# Nanobody mutations against an Acinetobacter DUF1330 domain-containing protein

Target sequence: MSAYWVAHVNIKNKEKFTEYMNLAFKIVDKYHGKILVCGGTSESLEGHQFQQHVIIEFENLHAARTCYFSQDYQQAKTVRENAAEVMVNLLESL

Starting nanobody, numbered sequentially like the target: QVQLVESGGGSVQAGGSLRLSCAASGSTQYVQVYGWFRQAPGKEREGVAALRTARGTTYYADSVKGRFTVSLDNAKNTVYLQMNSLKPEDTALYYCAAMLFLTADQFDPDEYDYWGQGTQVTVSA

In silico complex, binder last:
């Protein structure tokens, strides 16, 4: 059963968020995440508005959690502090 | 990270042609838009052409429409700008840029995440 890291982003500081993304791409690859959606065409239909969306597939929920709580990801997360509004959920597949 | 290296600049006479190349490396699979910008001495950087990677849709500034063509070779991860019917007004430093997160304005330089160092194009009368 796969797991999904689903992120919604409103960027406030483009420079700092790009710095975070440079780190995050490497970390996600290290933990074998497969990026399925990253900042392409989107349409906000209802609810809280986010401009950008990311979906990353992991082998399972444990793998996704290991990536998120890793030291290198948590350090990268501090780079985006105050640079974006971010909502991240980890979801298990059917 | 995406690294961009432009080449193919040079000097030509008005009416001539040049083809610029932009070799992209790194996390190129996540690039939503490749853009070409130019900056003449004493002027602001302006968008010239852009290409959406997903569908190959192209965008052009009015000043170059019909004369310039942007394209992407996915196998080589190389973006091209074919410049025909060149004018002295096209003289500028030309930059390749990559956008990770799609926005509505493909010609806003502030929305691009990675930039090359540029290649000079000089068009003499």
């Amino acid at each position: 059963m796969s797991a999904y890291w689903v992120a919604h982003v409103n960027i406030k500081n483009k420079e700092k968020f790009t710095e975070y993304m440079n780190l995050a791409f490497k970390i996600v690859d290290k933990y074998h995440g497969k990026i399925l959606v990253c900042g392409g065409t989107s349409e906000s239909l209802e609810g809280h508005q986010f401009q950008q969306h990311v979906i990353i597939e992991f082998e399972n929920l444990h793998a996704a959690r290991t990536c998120y709580f890793s030291q290198d990801y948590q350090q990268a997360k501090t780079v985006r502090e105050n640079a974006a509004e971010v909502m991240v959920n980890l979801l298990e597949s059917l | 990270q995406v690294q961009l290296v432009e080449s193919g600049g040079g000097s030509v006479q008005a009416g001539g042609s040049l083809r610029l190349s932009c070799a992209a490396s790194g996390s190129t699979q996540y690039v939503q838009v490749y853009g070409w910008f130019r900056q003449a001495p004493g002027k602001e950087r302006e968008g010239v052409a852009a290409l959406r990677t997903a569908r190959g849709t192209t965008y052009y500034a009015d000043s170059v429409k019909g004369r310039f063509t942007v394209s992407l070779d996915n196998a080589k991860n190389t973006v091209y700008l074919q410049m025909n019917s060149l004018k002295p007004e096209d003289t500028a430093l030309y930059y390749c840029a990559a956008m990770l997160f799609l926005t509505a304005d493909q010609f806003d330089p502030d929305e691009y995440d990675y930039w090359g160092q540029g290649t000079q194009v000089t068009v003499s009368a």

All structures and binding effects here were computed, and however plausible, they remain unmeasured predictions.

## p.Pro109Glu and p.Asp113Asn

In the binder's CDR3, Pro109 had no steady target contact, while Asp113 formed a salt bridge with target Lys14 and hydrogen-bonded to and packed against Thr18. This candidate was predicted to bind tighter and became the parent. Glu109 stayed unengaged, Asn113 kept the hydrogen bond, and binder Glu111 took over the salt bridge. Neither mutation could be credited individually.

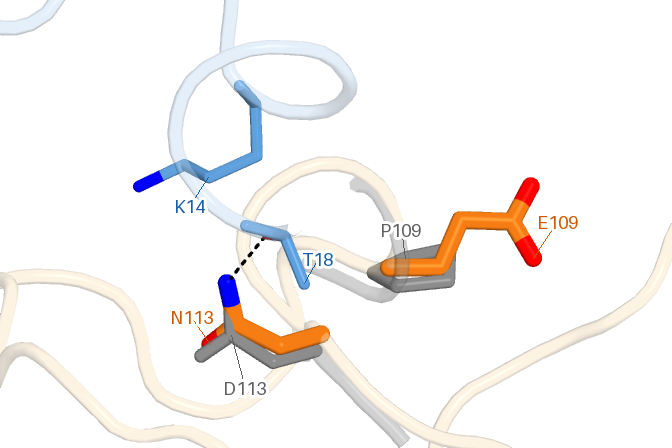
The p.Asp113Asn and p.Pro109Glu sites with target Lys14 and Thr18, showing old side chains gray, new ones orange and target residues blue. Throughout, dashed lines are the polar contacts of just the one model drawn; the description keeps to bonds found in a majority of the models.

## p.Leu102Ile and p.Tyr114Phe

Leu102 in CDR3 lay against target Gly40 and Thr41, its backbone bonding to Gly39 and Gln52. Tyr114, also in CDR3, packed against the target's helical Thr18 and Asn22 and hydrogen-bonded to Asn22. The variant was a far weaker predicted binder than the parent. No reliable complex emerged, perhaps partly because phenylalanine lacks tyrosine's hydroxyl.

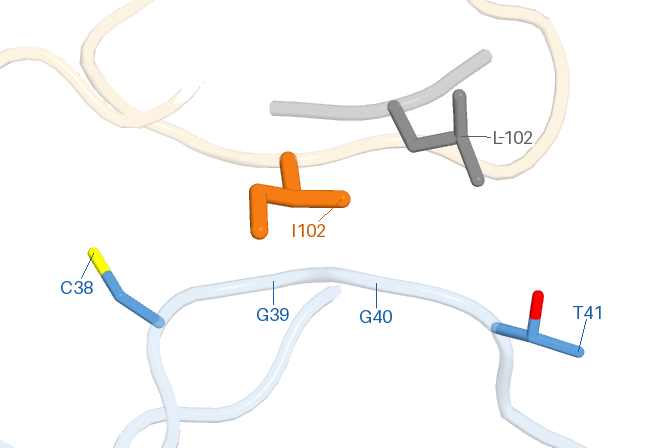
The p.Leu102Ile site with target Cys38, Gly39, Gly40 and Thr41.

## p.Phe101Leu and p.Leu102Ile

Beside Leu102, the binder's Phe101 contacted target Ile11, Phe17, Met21, Cys38, Gly39 and Gln52. The computed verdict was essentially unchanged binding, and the parent stayed. Leu101 retained Cys38, Gly39 and Gln52, while Ile102 paired its backbone with target Cys38 and Gly40. Isoleucine was tolerable here, casting suspicion on p.Tyr114Phe in the previous candidate.

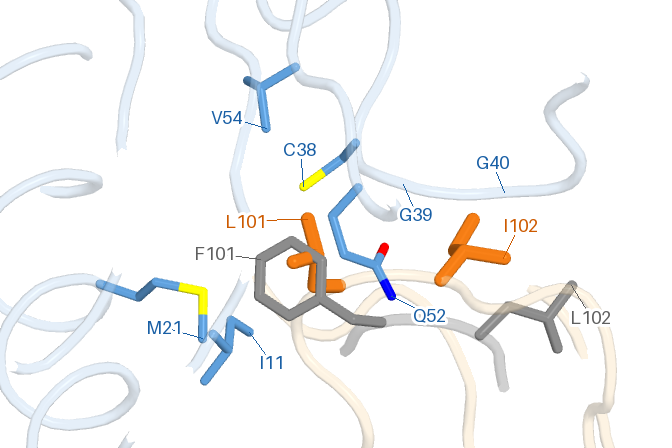
The p.Phe101Leu and p.Leu102Ile sites with target residues including Met21, Cys38 and Gln52.

## p.Gln32Arg and p.Arg52Ile

Gln32 in CDR1 hydrogen-bonded to the target's Cys38 backbone and rested against Gly39 and Gly40. Arg52 in CDR2 hydrogen-bonded to target Thr41. Given both mutations, the binder was expected to bind worse. Arg32 preserved glutamine's contacts, but Ile52 made none and Leu102 lost its bond to target Gln52. Those lost polar contacts may explain the decline.

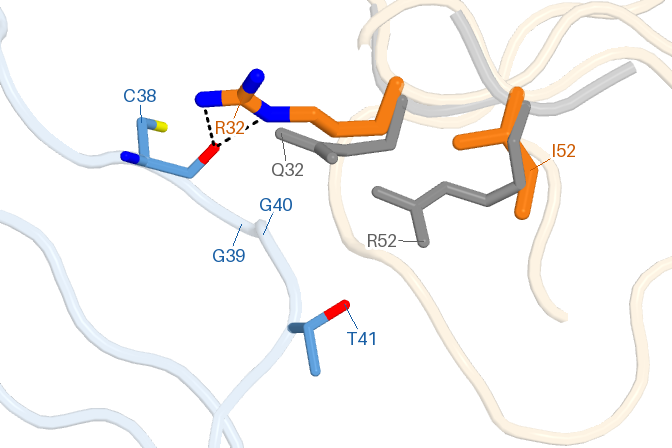
The p.Gln32Arg and p.Arg52Ile sites with target Cys38, Gly39, Gly40 and Thr41.

## p.Tyr30Trp and p.Phe101Trp

Tyr30 in CDR1 leaned on target Phe25 and Ile35, while Phe101 occupied the largely hydrophobic patch around Met21. Modelled binding came out far looser than the parent's. The binder found no dependable placement, possibly because one or both tryptophans were too bulky.

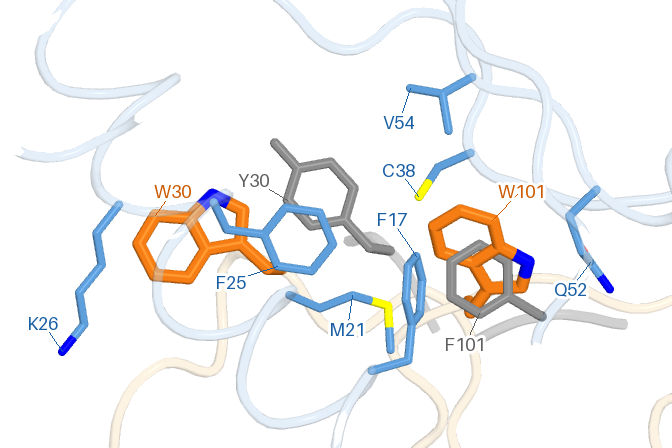
The p.Tyr30Trp and p.Phe101Trp sites with target residues including Phe17, Met21 and Phe25.

## p.Tyr114Asp

This mutation replaced the binder ring lying against target Thr18 and Asn22. The variant was predicted to be a much weaker binder. No credible complex remained. As a lone mutation, it implicated position 114 directly: a short, charged side chain probably could not replace tyrosine's packing and reach.

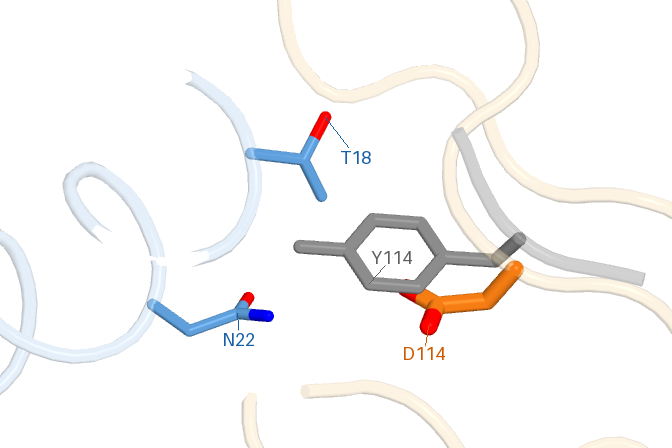
The p.Tyr114Asp site with target Thr18 and Asn22.

## p.Gln32Thr

The binder's Gln32 had reached the target's Cys38 backbone and the adjoining glycines. The predicted verdict was reduced binding. Thr32 made no steady contact, probably being too short. Despite new contacts elsewhere, the binder also lost the bonds from Arg52 to target Thr41 and from Leu102 to target Gly39.

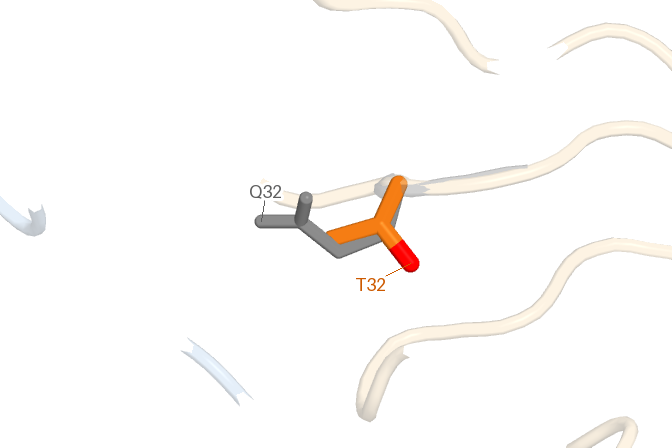
The p.Gln32Thr site, with the old binder overlaid on the new pose and no target residue near enough to draw.

## p.Tyr30Gly and p.Leu102Tyr

The binder's Tyr30 covered target Phe25 and Ile35, and Leu102 followed the Gly39–Thr41 loop. With these mutations, it was expected to bind far worse. Its position became uncertain. Removing one ring could have cost packing, while adding another could have crowded the loop.

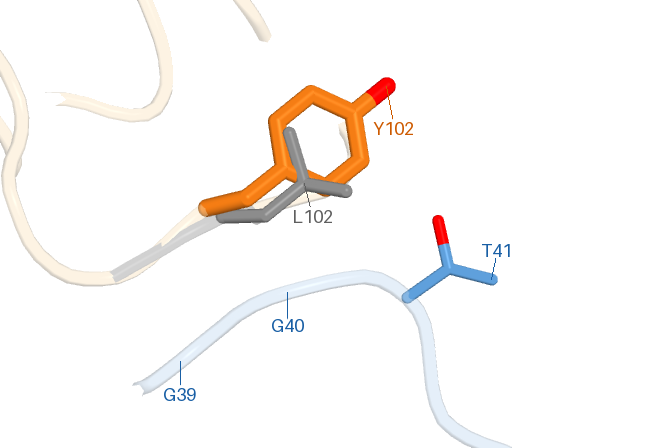
The p.Leu102Tyr site, overlaid on the earlier design's pose, with target Gly39, Gly40 and Thr41.

## p.Tyr30Leu and p.Asp110Gln

Tyr30 supplied aromatic contact with target Phe25, whereas Asp110 in CDR3 only grazed target Lys14. The prediction was much looser binding. No convincing pose resulted. Leucine may have been a poor substitute for the ring, though losing negative charge near Lys14 could also have mattered.

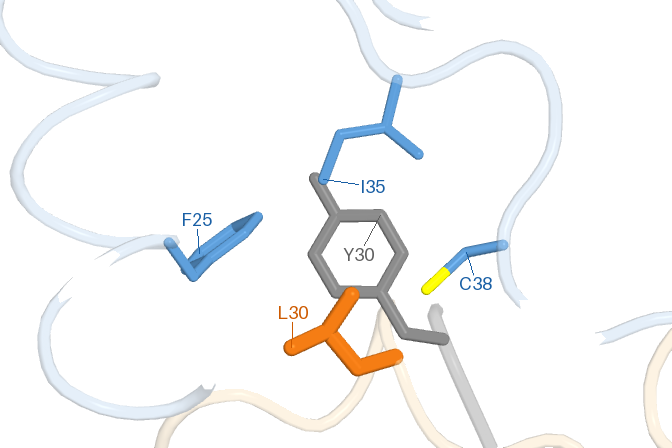
The p.Tyr30Leu site with target Phe25, Ile35 and Cys38.

## p.Phe101Ile and p.Tyr114Trp

The binder's Phe101 sat between target Met21 and Cys38, and Tyr114 bonded to target Asn22. This variant was a far weaker binder in the model. It had no trustworthy pose. Isoleucine's branching or tryptophan's bulk may have fitted poorly.

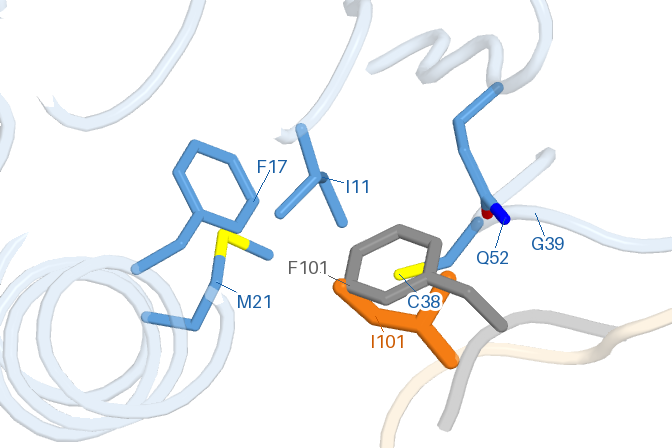
The p.Phe101Ile site with target residues including Ile11, Phe17 and Met21.

## p.Arg52Glu and p.Tyr114Asp

The binder's Arg52 and Tyr114 hydrogen-bonded to target Thr41 and Asn22, respectively. The computed verdict was greatly reduced binding. Again no reliable complex formed. Since p.Tyr114Asp had done this alone, the charge reversal at 52 could not be judged.

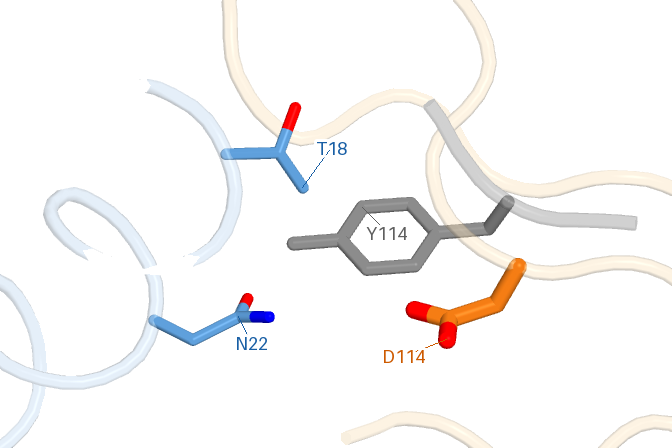
The p.Tyr114Asp site with target Thr18 and Asn22.

## p.Gln32Arg and p.Phe101Met

The binder's Gln32 and Phe101 both touched target Cys38 and Gly39. Given this pair, it was predicted to bind better, and the candidate became the parent. The pose shifted: Arg32 packed against Cys38, and Met101 against Met21, Cys38, Gly39 and Gln52. Binder Tyr30 left Ile35, gaining contact with target Lys26 and a hydrogen bond to Asp29.

Flexible methionine may have allowed this reseating, although neither mutation was tested alone. Binder Arg52 lost its Thr41 bond, so that bond appeared dispensable in this pose.

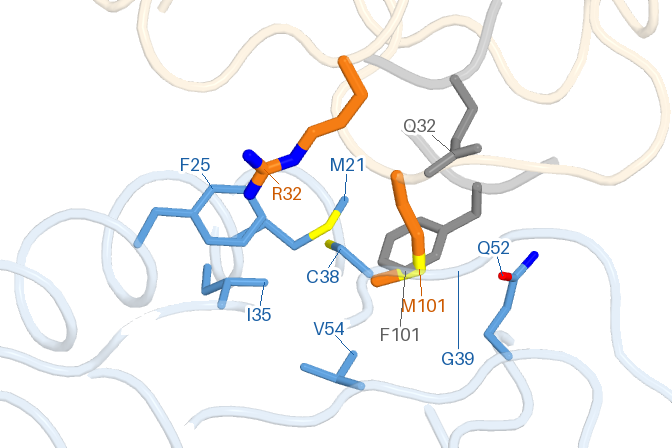
The p.Gln32Arg and p.Phe101Met sites with target residues including Met21, Phe25 and Cys38.

## p.Met99Ala

Met99 in CDR3 had no steady target contact. Modelled binding came out tighter, making this candidate the parent. Ala99 was equally unengaged, and binder Leu102 stopped packing against target Gly39. The contacts did not explain the gain; a smaller side chain may have helped CDR3 settle.

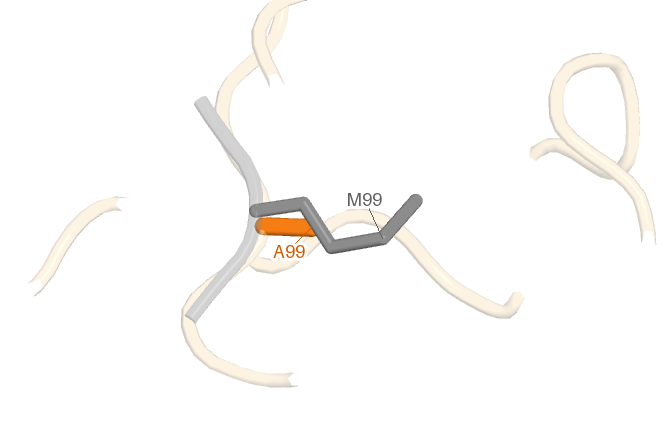
The p.Met99Ala site, with no target residue near enough to draw.

## p.Arg32Lys and p.Tyr114Thr

The binder's Arg32 touched target Cys38, while Tyr114 packed against Thr18 and bonded to Asn22. The variant was a much weaker predicted binder. Lys32 retained Cys38, but Thr114 made no steady contact, and framework Gln1 lost its backbone bond to target Asn22. Losing hold of that helix probably contributed.

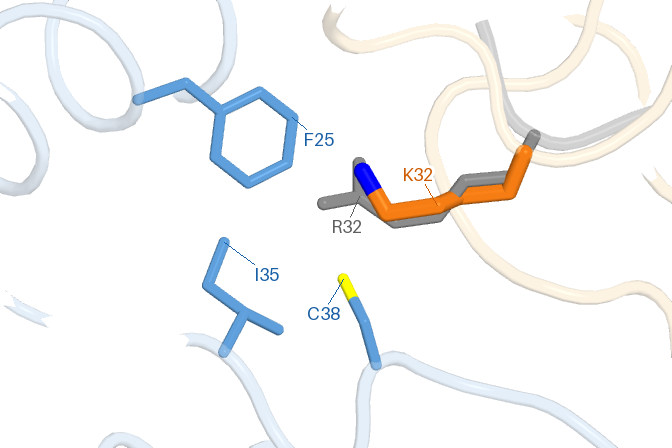
The p.Arg32Lys site with target Phe25, Ile35 and Cys38.

## p.Arg32Lys and p.Thr103Ser

Arg32 rested on target Cys38, and Thr103 in CDR3 merely brushed target Gly40 and Thr41. The predicted verdict was reduced binding. Both replacements kept those contacts, and binder Glu111 gained a hydrogen bond to target Gln52, leaving the decline unexplained. Lysine featured in both declining candidates, hinting that charge alone did not replace arginine.

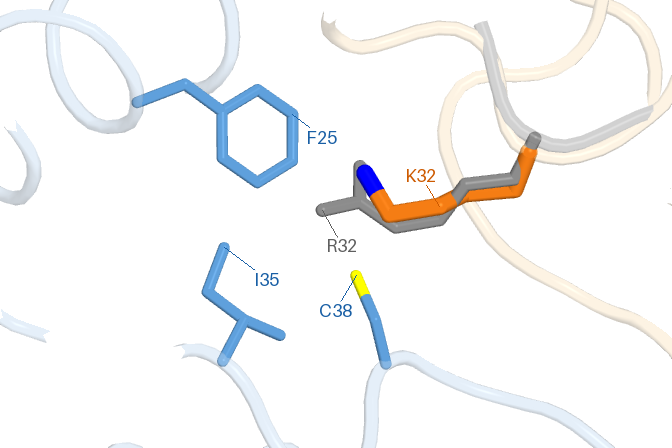
The p.Arg32Lys site with target Phe25, Ile35 and Cys38.

## p.Leu102Asp and p.Asn113Ser

The binder's Leu102 now paired its backbone with target Cys38 and Gly40, while Asn113 bonded to and packed against target Thr18. With these mutations, it was expected to bind worse. The hydrogen bonds survived, but Ser113 lost the packing. That loss, or the cost of shielding Asp102's charge from water, may have been responsible.

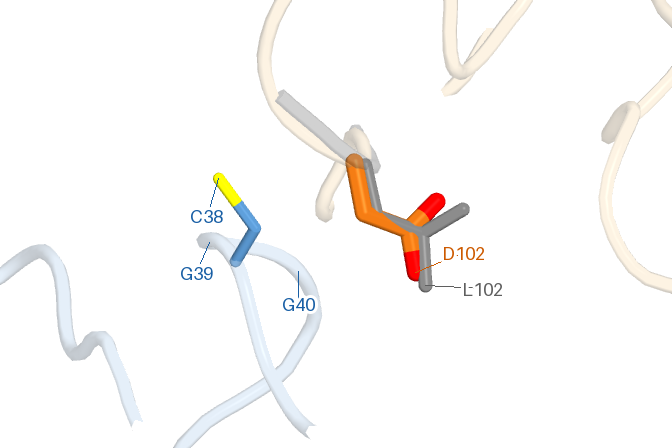
The p.Leu102Asp site with target Cys38, Gly39 and Gly40.

## p.Ser27Asp and p.Ala104Lys

Ser27 in CDR1 scarcely reached target Lys26, and Ala104 in CDR3 skimmed target Gly40 and Thr41. Predicted binding was tighter, and this candidate became the parent. Asp27 formed a salt bridge with Lys26, while Lys104 packed against Gly40 and hydrogen-bonded to the target's Gln51 backbone. Either or both of these polar additions could have helped.

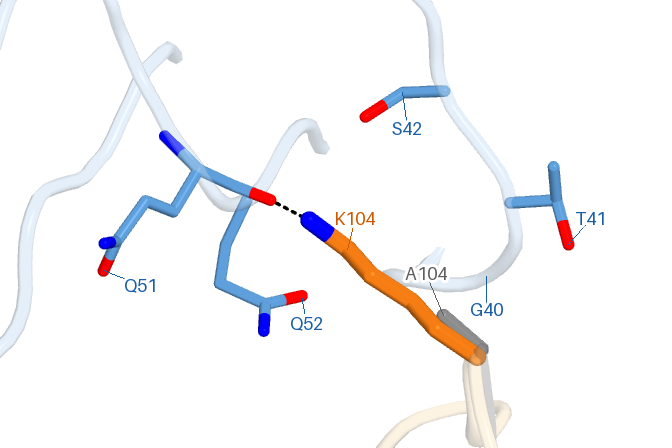
The p.Ala104Lys site with target Gly40, Thr41, Ser42, Gln51 and Gln52.

## p.Lys104Arg

The binder's Lys104 lay against target Gly40 and bonded to the Gln51 backbone. The variant was about equal to the parent in predicted binding and was not carried forward. Arg104 kept the packing without the hydrogen bond, suggesting that this bond contributed little.

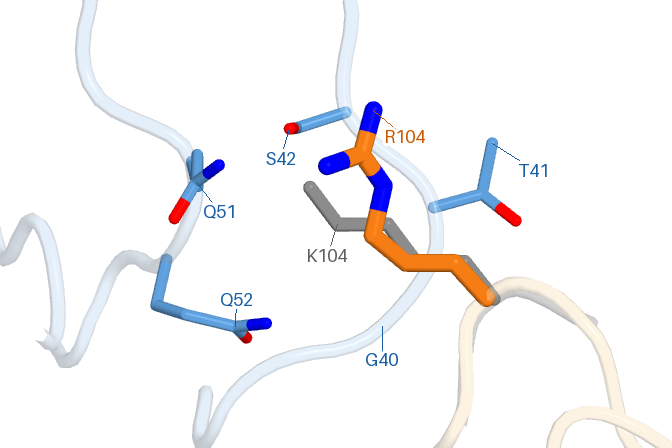
The p.Lys104Arg site with target Gly40, Thr41, Ser42, Gln51 and Gln52.

## The resulting design

The best design carried p.Ser27Asp, p.Gln32Arg, p.Met99Ala, p.Phe101Met, p.Ala104Lys, p.Pro109Glu and p.Asp113Asn. It was predicted to bind far better than the starting nanobody, with a confidently modelled interface.

Final sequence: QVQLVESGGGSVQAGGSLRLSCAASGDTQYVRVYGWFRQAPGKEREGVAALRTARGTTYYADSVKGRFTVSLDNAKNTVYLQMNSLKPEDTALYYCAAALMLTKDQFDEDEYNYWGQGTQVTVSA

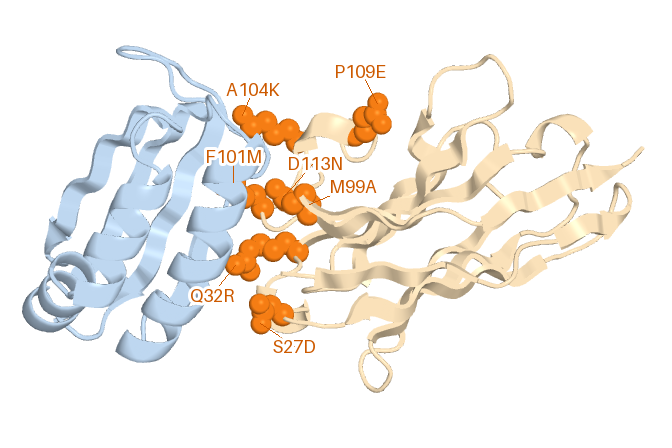
The whole final complex, with the target pale blue, the binder pale orange and side chains differing from the start as orange spheres.

## What this target wanted

Along the target's helical face, the predictions favored binder Tyr114 against Thr18 and Asn22, and Tyr30 against Phe25, Lys26 and Asp29. Every candidate replacing either tyrosine fared far worse, although only p.Tyr114Asp was isolated. Binder Leu100, never varied, covered target Met21 and Phe25.

Around target Cys38 and Gly40, they favored a flexible hydrophobic residue at binder position 101, a long side chain at 32, and an aliphatic residue at 102 with its backbone paired to the target. Methionine, arginine and leucine filled those roles, supported by a small alanine at 99.

At the edges, they favored binder Asp27 opposite target Lys26, Asn113 against Thr18, and lysine or arginine at 104. They argued against shortening position 32 to threonine and, less certainly because the mutations were paired, against lysine at 32, tryptophan or isoleucine at 101, and tyrosine or aspartate at 102.